# Mutations in a nanobody designed against UPF0235 protein DRJ52_04090

The target, UPF0235 protein DRJ52_04090 from a Thermoprotei archaeon: MANYLIEDRDGVFLKVMVKSRAKANRIVGVEGDYLVVEIAAPPTAGRANTELLKFLRKELGVSQIAIIRGMRSRDKILFLRDADPAKVREAIEKILGESS

The starting nanobody (numbered sequentially along the chain): QVQLVESGGGSVQPGESLRLSCQASGRTSNLLAMAWYRQAPGKQRELVARIFIIGLISYGDSAWGRFTISRDNTRNTVYLQMTSLNVEDTAVYYCNGIDIKMRSSKGAQHYWGRGTQVTVSS

The two are predicted to dock like this:
Amino acid sequence: MANYLIEDRDGVFLKVMVKSRAKANRIVGVEGDYLVVEIAAPPTAGRANTELLKFLRKELGVSQIAIIRGMRSRDKILFLRDADPAKVREAIEKILGESS
Amino acid sequence: QVQLVESGGGSVQPGESLRLSCQASGRTSNLLAMAWYRQAPGKQRELVARIFIIGLISYGDSAWGRFTISRDNTRNTVYLQMTSLNVEDTAVYYCNGIDIKMRSSKGAQHYWGRGTQVTVSS
């Protein structure tokens, strides 16, 4: 059903597409197989990436998150180590339901 | 599009060490992680160790602090250094690779080697 989140034995993979230079940090929605996230930072890989990870740590209540693919791309695979897949999915769905 | 070939298996005595190797070929830049699994006769396949391309490492319960996963500088070969082996470590050891596609409704895509036998007996 939700193709942006893949459960793993050690945590959760998220498929995200980042839109940089946004007015605010925001989880926007789901497009096809990925989550769309707006980040209020320049698209330079270091700055937008840092802001993305900081934002998602806070929004999803996870402590260990890394970009495992797409460091220099808007299309990213993230790994949320030790995260509970059900809680992450619930947090995202709540965010998306509140913004609709 | 990824082939994984294990080597280094064999027969050893309890307490000895063994180093397994897994050579990846093909579209190896697509792999997010490589791992070792094992399957003993009559048991389920279980994770032994995993290393992500970014260097994050995870060990399964079976490793008991005795096994170390590592990758060489070329990133095409992953190793499992096994020490203090005992009879319960007897199994076929499989190399595994994971890829995830941004534009796919599928979950993680797994690649498997054919396995290498490790036998620990006195």
């Amino acid at each position: 059903m939700a193709n942006y989140l893949i459960e793993d034995r050690d945590g959760v993979f998220l498929k995200v597409m980042v839109k940089s230079r946004a007015k605010a940090n925001r989880i926007v929605g789901v497009e096809g197989d990925y989550l769309v996230v707006e980040i209020a930072a320049p698209p330079t890989a270091g700055r937008a990436n840092t802001e993305l990870l900081k934002f998602l740590r806070k929004e999803l209540g996870v402590s260990q998150i890394a970009i495992i693919r797409g460091m220099r791309s808007r299309d990213k695979i993230l790994f949320l180590r030790d995260a509970d897949p059900a809680k992450v999915r619930e947090a995202i769905e709540k965010i998306l339901g509140e913004s609709s | 599009q990824v082939q994984l070939v294990e080597s280094g298996g064999g027969s050893v005595q309890p307490g000895e060490s063994l180093r397994l190797s897994c050579q990846a070929s093909g579209r190896t830049s697509n792999l997010l992680a490589m791992a070792w699994y094992r399957q003993a006769p009559g048991k389920q396949r279980e994770l032994v160790a995993r290393i992500f391309i970014i260097g994050l490492i995870s060990y399964g319960d079976s490793a008991w602090g005795r096994f170390t996963i590592s990758r060489d500088n070329t990133r095409n070969t992953v190793y499992l250094q096994m020490t203090s082996l005992n009879v319960e470590d007897t199994a076929v050891y499989y190399c595994n690779g994971i890829d995830i596609k941004m534009r796919s409704s599928k979950g993680a895509q797994h690649y498997w080697g054919r396995g290498t036998q490790v036998t620990v007996s006195s």

Every structure and binding outcome described here was predicted by computation rather than measured.

1. The binder mutation Leu32→Lys sent predicted affinity sharply down from that of the starting design, which served as the running best. Leu32, in CDR1, had packed against the target's Ile68, Arg69 and Ile77. The lysine mutant could not be placed on the target with confidence, possibly because it brought a positive charge to two hydrophobic side chains and an arginine. Leucine was retained.

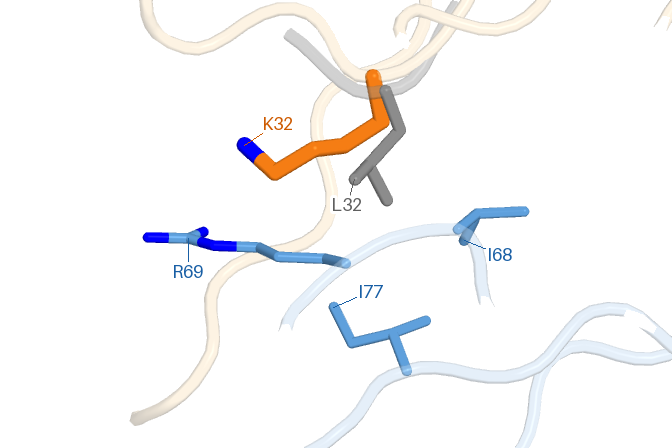
Leu32→Lys beside target Ile68, Arg69 and Ile77, with the old side chain in gray, the new one in orange and target residues in blue. These views use one predicted model apiece and draw its polar contacts as dashes; the text counts only contacts that most of the models share.

2. The Leu32→Tyr mutant made a far weaker modelled interaction than the running best and was set aside. Again, no reliable binding geometry emerged. Tyrosine is uncharged, but its rigid ring and hydroxyl may have been a poor fit for the space that leucine filled against target Ile68 and Ile77.

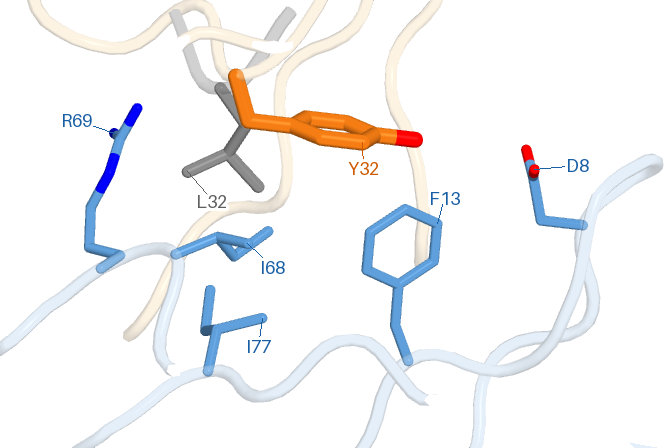
Leu32→Tyr with target Asp8, Phe13, Ile68, Arg69 and Ile77.

3. For predicted binding, Leu56→Ala/Ser58→Thr/Ile100→Leu was highly detrimental, and the running best stood. In CDR2, Leu56 had rested on target Phe79, and Ser58 had hydrogen-bonded to target Asp10. In CDR3, Ile100 had packed against the target's Ile6, Phe13, Lys15 and Ile77, with a backbone hydrogen bond to its Arg69. The mutant's placement was uncertain. Shortening one hydrophobic side chain and moving the branch point of another could both have spoiled the fit, but the three mutations could not be judged separately.

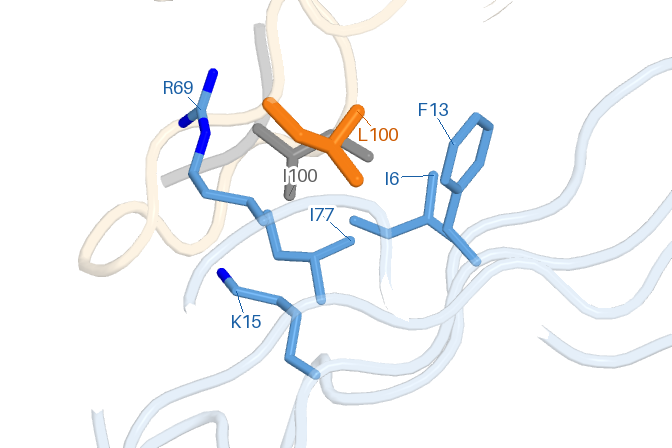
Ile100→Leu among target Ile6, Phe13, Lys15, Arg69 and Ile77.

4. Leu56→His/Arg103→Asp/Gly107→Leu was expected to lower affinity and was not kept. The more polar His56 lost leucine's hold on target Phe79. In CDR3, Asp103 removed a positive charge from the neighborhood of target Arg74, yet only grazed target Lys15 and Asp33. Leu107, like the glycine before it, made only marginal contact near target Ile6, and the binder's Ser104 lost its backbone hydrogen bond to target Asp33. Any relief of charge repulsion apparently failed to offset the losses.

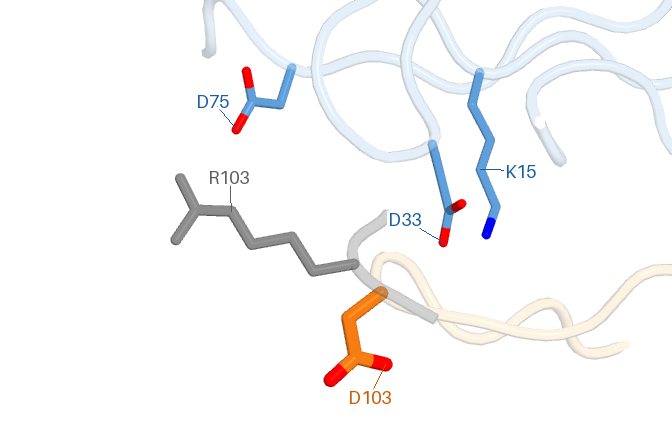
Arg103→Asp near target Lys15, Asp33 and Asp75.

5. Leu32→Arg was, in short, much worse than the running best in the prediction. Leucine's packing on target Ile68, Arg69 and Ile77 gave way to a complex that could not be modelled reliably. As with lysine, a long cationic side chain seemed ill suited to a greasy patch beside an arginine, and the mutant was dropped.

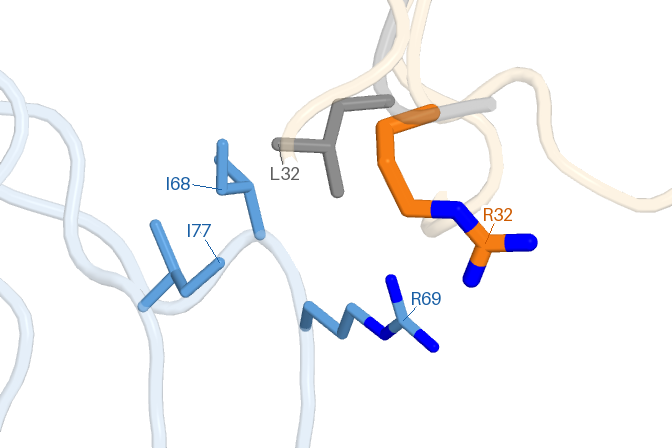
Leu32→Arg beside target Ile68, Arg69 and Ile77.

6. With Leu32→Gly, computed affinity fell steeply, and the running best was unchanged. Gly32 made no lasting contact. The binder also lost the backbone hydrogen bonds from Asn30 to target Arg69 and from Met102 to target Lys15, along with the packing of Ile100 on target Ile6, although Met102 gained contact with Arg69. Since glycine adds neither charge nor bulk, the four substitutions together suggested that leucine's own well-fitted hydrophobic surface was needed.

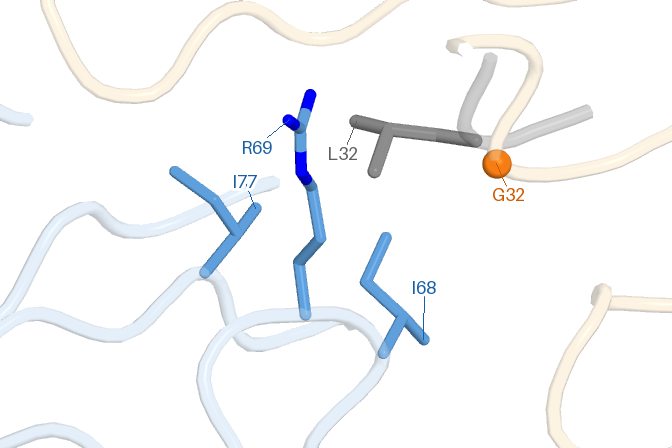
Leu32→Gly beside target Ile68, Arg69 and Ile77.

7. The Ile57→Val/Asp99→Gly/Ser104→Pro mutant roughly kept the predicted binding strength of the running best and was not adopted. Val57, in CDR2, made a backbone hydrogen bond to target Arg81, which isoleucine had only brushed. In CDR3, Gly99 gave up the salt bridge to target Arg69, and Pro104 lacked serine's backbone hydrogen bonds to target Lys15 and Asp33. The binder's Leu32 gained packing on target Phe13, while its Met102 traded the target's Tyr34 and a backbone bond to Lys15 for packing on Arg69. The gains may have balanced the losses, or those polar contacts may have contributed little.

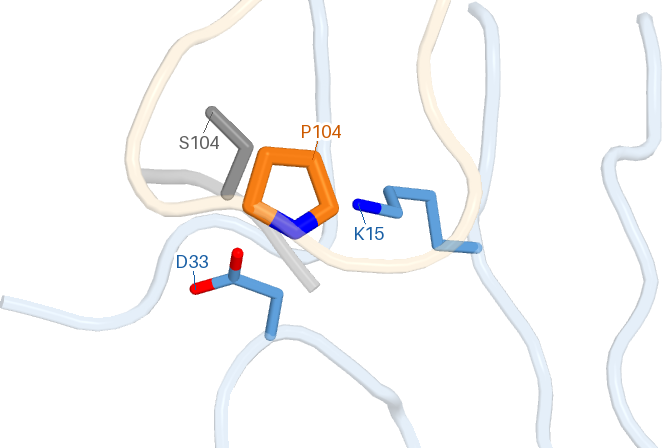
Ser104→Pro near target Lys15 and Asp33.

8. As far as modelled binding went, Leu31→Phe was beneficial, and this mutant became the running best. The CDR1 residue lay at the very edge of contact with target Arg69 both before and after, so the contacts did not explain the gain.

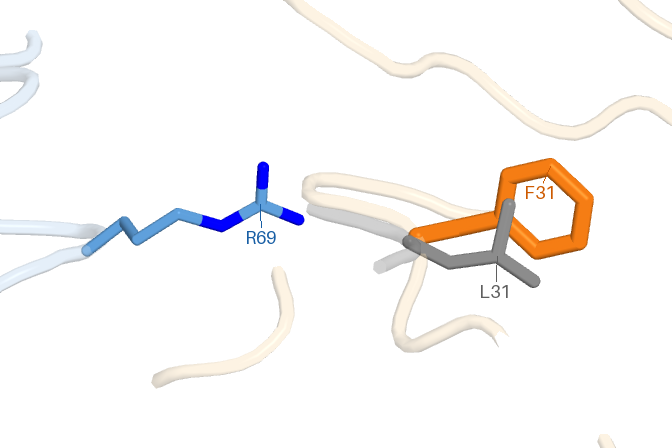
Leu31→Phe near target Arg69.

9. Phe52→Ser/Ile100→Met/Gly107→Leu was expected to reduce affinity greatly and was discarded. Phe52, in CDR2, had packed against target Phe13 and Phe79, an aromatic surface that a small polar serine could scarcely cover. Met100 put a flexible chain in place of the branched isoleucine seated among target Ile6, Phe13, Lys15 and Ile77, whereas Gly107 had been peripheral. No dependable complex was obtained. Disturbed hydrophobic packing was a plausible cause, though no single mutation could be blamed.

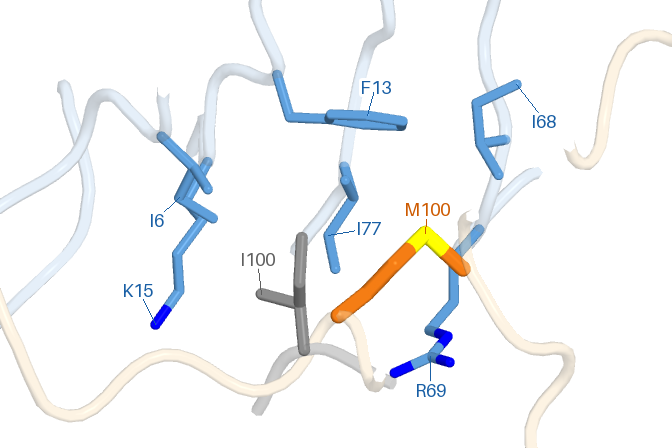
Ile100→Met among target Ile6, Phe13, Lys15, Ile68, Arg69 and Ile77.

10. The computed verdict on Arg50→Asn was favorable, and it entered the running best. Arg50, in CDR2, had formed salt bridges with target Asp8 and Asp10. Asn50 instead packed against and hydrogen-bonded to the target's Arg9, which also gained a backbone hydrogen bond from the binder's Ala33, packing from Ala35 and a hydrogen bond from framework Tyr37. A shorter, neutral side chain presumably let Arg9 settle into the binder. This appeared to outweigh the loss of both the old salt bridges and the bonds that binder Asn30, Asp99 and Ile100 had made to target Arg69.

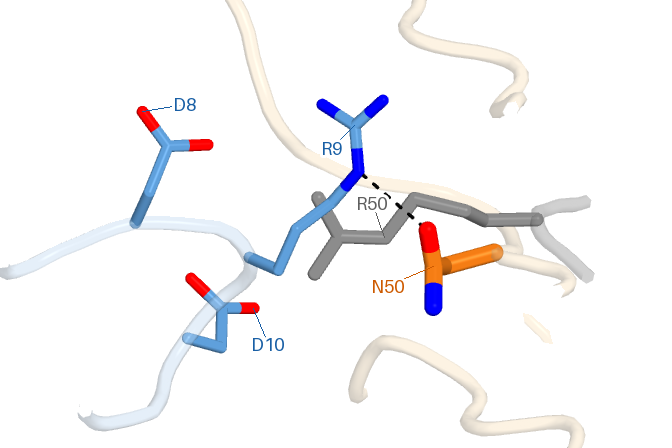
Arg50→Asn with target Asp8, Arg9 and Asp10.

11. Met34→Phe/Ile98→Glu/Ser104→Arg drove predicted affinity far down and was not carried forward. Position 34, in CDR1, remained at the fringe of target Arg9. In CDR3, Glu98 kept isoleucine's packing on target Arg9 and Phe13 and added a salt bridge to Arg9, but its charge lay close to target Asp8. Arg104 lost serine's backbone hydrogen bonds to target Lys15 and Asp33. Binder Ala33 and Ala35 let go of Arg9, and Ile100 of Lys15. New hydrogen bonds, from binder Asn30 and Phe31 to target Arg69 and from Ser58 to target Asp10, evidently did not compensate. A carboxylate beside an aspartate and an aromatic ring may have been costly, but it was not tested alone.

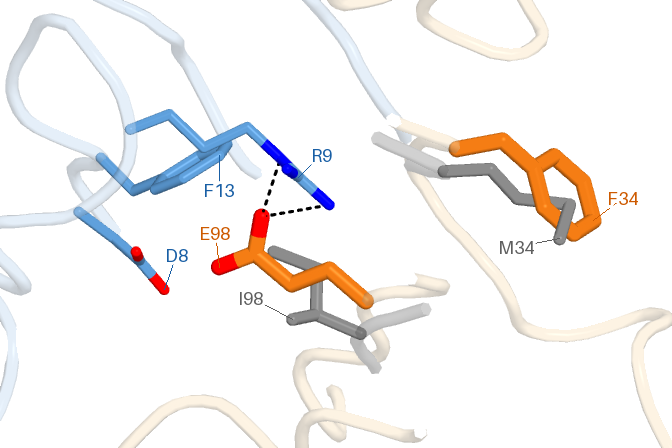
Ile98→Glu and Met34→Phe with target Asp8, Arg9 and Phe13.

12. The Met102→Phe mutant gained predicted binding strength over the running best and replaced it. In CDR3, methionine had packed against target Lys15, Val16, Met17, Tyr34 and Asp75, with a backbone hydrogen bond to Lys15. Phenylalanine preserved all of these and also reached target Lys76, while binder Ile100 recovered its backbone bond to target Arg69. The broad, rigid ring probably covered this surface more fully than the flexible thioether had.

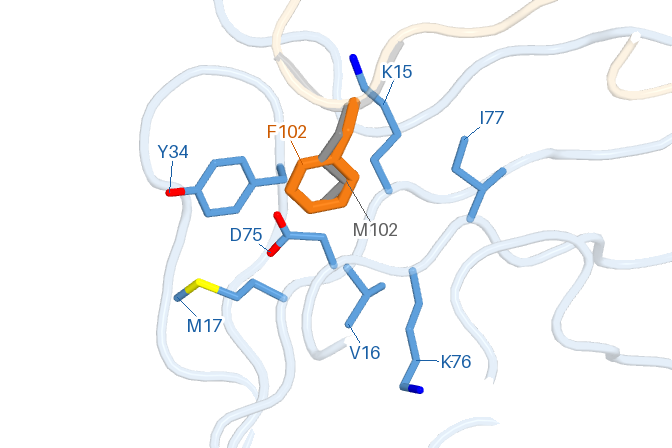
Met102→Phe against target Lys15, Val16, Met17, Tyr34, Asp75, Lys76 and Ile77.

13. For computed binding, Ser58→Thr was essentially neutral, and the running best kept its serine. That residue had by now only a glancing contact with target Arg81. Threonine, larger by a methyl group, packed against the arginine, but the added contact seemed too small to matter by itself.

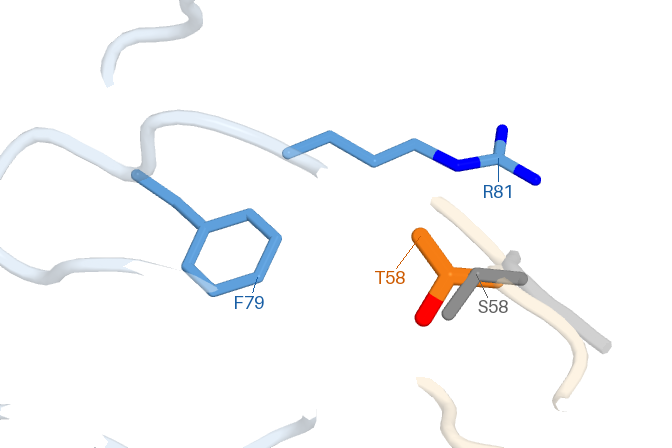
Ser58→Thr near target Phe79 and Arg81.

14. Ile54→Thr was expected to leave affinity about intact and did not displace the running best. Both residues packed on target Ile68 from CDR2, although in the mutant the binder's Ile100 lost its backbone hydrogen bond to target Arg69. Threonine shares isoleucine's β-branching, which may have been enough to preserve the contact despite its polarity.

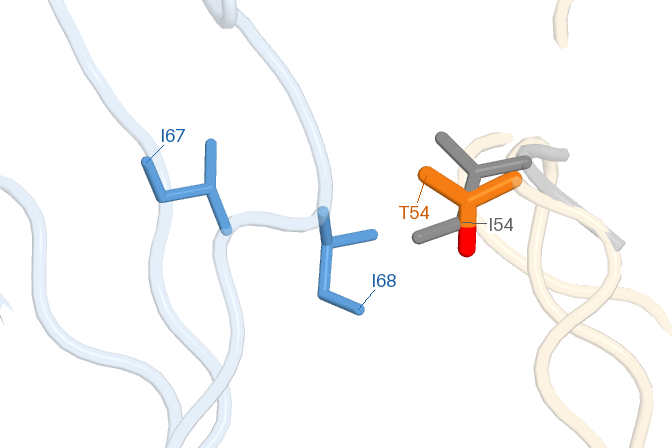
Ile54→Thr beside target Ile67 and Ile68.

15. Arg103→Gln came out much worse in the prediction, so arginine stayed. Although close to the like charge of target Arg74, Arg103 had formed a salt bridge with target Asp75 in the running best. Gln103 found no stable partner, and the backbone hydrogen bonds from binder Ile100 to target Arg69 and from Ser104 to target Asp33 disappeared. The salt bridge probably helped to hold CDR3 in place and was worth more than the repulsion cost.

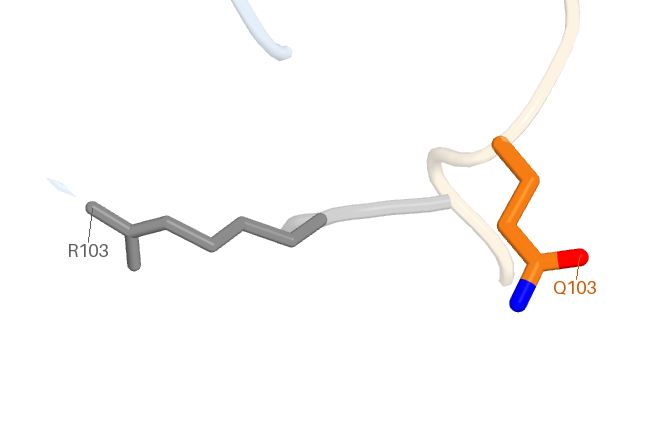
Arg103→Gln, with the old binder laid onto the new pose.

16. Under Ser105→Met, predicted affinity dropped heavily, and the running best was retained. Ser105, in CDR3, had only skimmed target Asn3 and Asp33, yet the mutant could not be positioned with any certainty. Those faint contacts did not account for the loss; the longer side chain may have crowded the target or altered the loop.

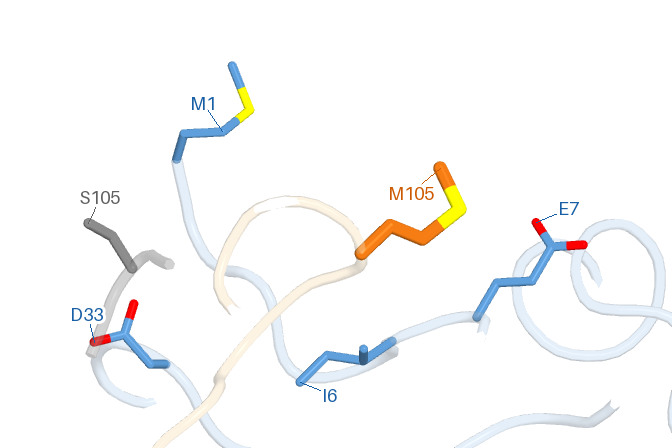
Ser105→Met laid onto the earlier design's pose, with target Met1, Ile6, Glu7 and Asp33.

17. The Asn30→Tyr/Ile54→Thr/Ser58→Thr mutant made a stronger modelled interaction and became the running best. Tyr30, in CDR1, formed a backbone hydrogen bond to target Arg69, with which asparagine had nearly lost touch. Thr54 kept the packing on target Ile68, Thr58 packed on target Arg81, and the binder's Ile98 shifted from target Phe13 to Asp8. Each threonine had been neutral alone, which pointed toward Tyr30, but a joint effect could not be excluded.

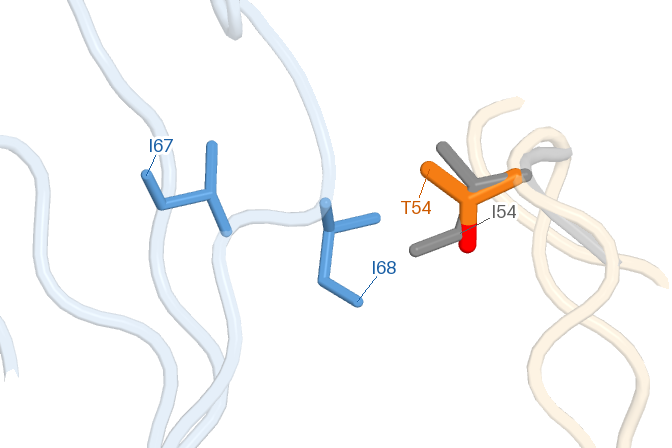
Ile54→Thr, one of the three mutations, beside target Ile67 and Ile68.

The best design overall carried Asn30→Tyr/Leu31→Phe/Arg50→Asn/Ile54→Thr/Ser58→Thr/Met102→Phe. Its interface was modelled with confidence, and it was predicted to bind far better than the starting nanobody.

Its sequence: QVQLVESGGGSVQPGESLRLSCQASGRTSYFLAMAWYRQAPGKQRELVANIFITGLITYGDSAWGRFTISRDNTRNTVYLQMTSLNVEDTAVYYCNGIDIKFRSSKGAQHYWGRGTQVTVSS

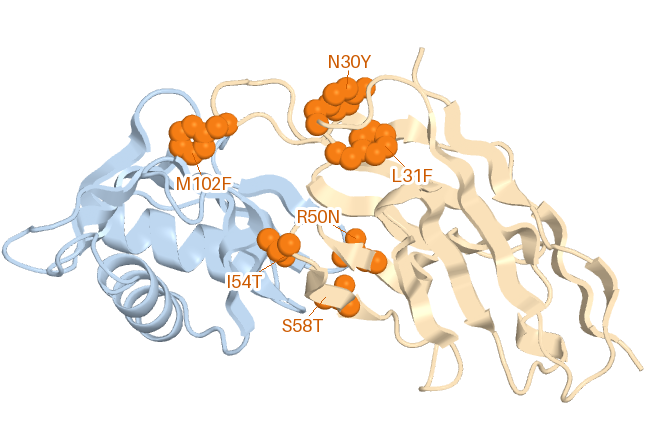
The final complex, with the target in pale blue, the binder in pale orange and the side chains that differ from the start as orange spheres.

The predictions favored hydrophobic side chains of the right shape across the target's strands. The binder's Leu32, Phe52 and Ile100 together covered target Phe13, Ile68, Ile77 and Phe79. Leu32 tolerated none of the charged, aromatic or minimal replacements tried, and mutants that altered Phe52 or Ile100 also fared badly, though always alongside other changes. An aromatic ring was preferred at binder position 102, against target Lys15, Val16, Met17 and Tyr34. Phe31 helped for reasons that remained unclear, Tyr30 was part of a favorable combination, and positions 54 and 58 accepted threonine.

Among polar contacts, the predictions favored a small neutral residue at binder position 50, allowing target Arg9 to hydrogen-bond with Asn50, Tyr37 and Asn96. They also favored arginine at position 103, paired with target Asp75. The final design further engaged target Arg69 and Lys15 through backbone hydrogen bonds and Arg69 through Asp99, although some of these contacts had been lost along the way without a net penalty. The changes to avoid were replacing Leu32, removing the positive charge at position 103, lengthening Ser105 to methionine and, less certainly, placing an acid at position 98 beside target Asp8.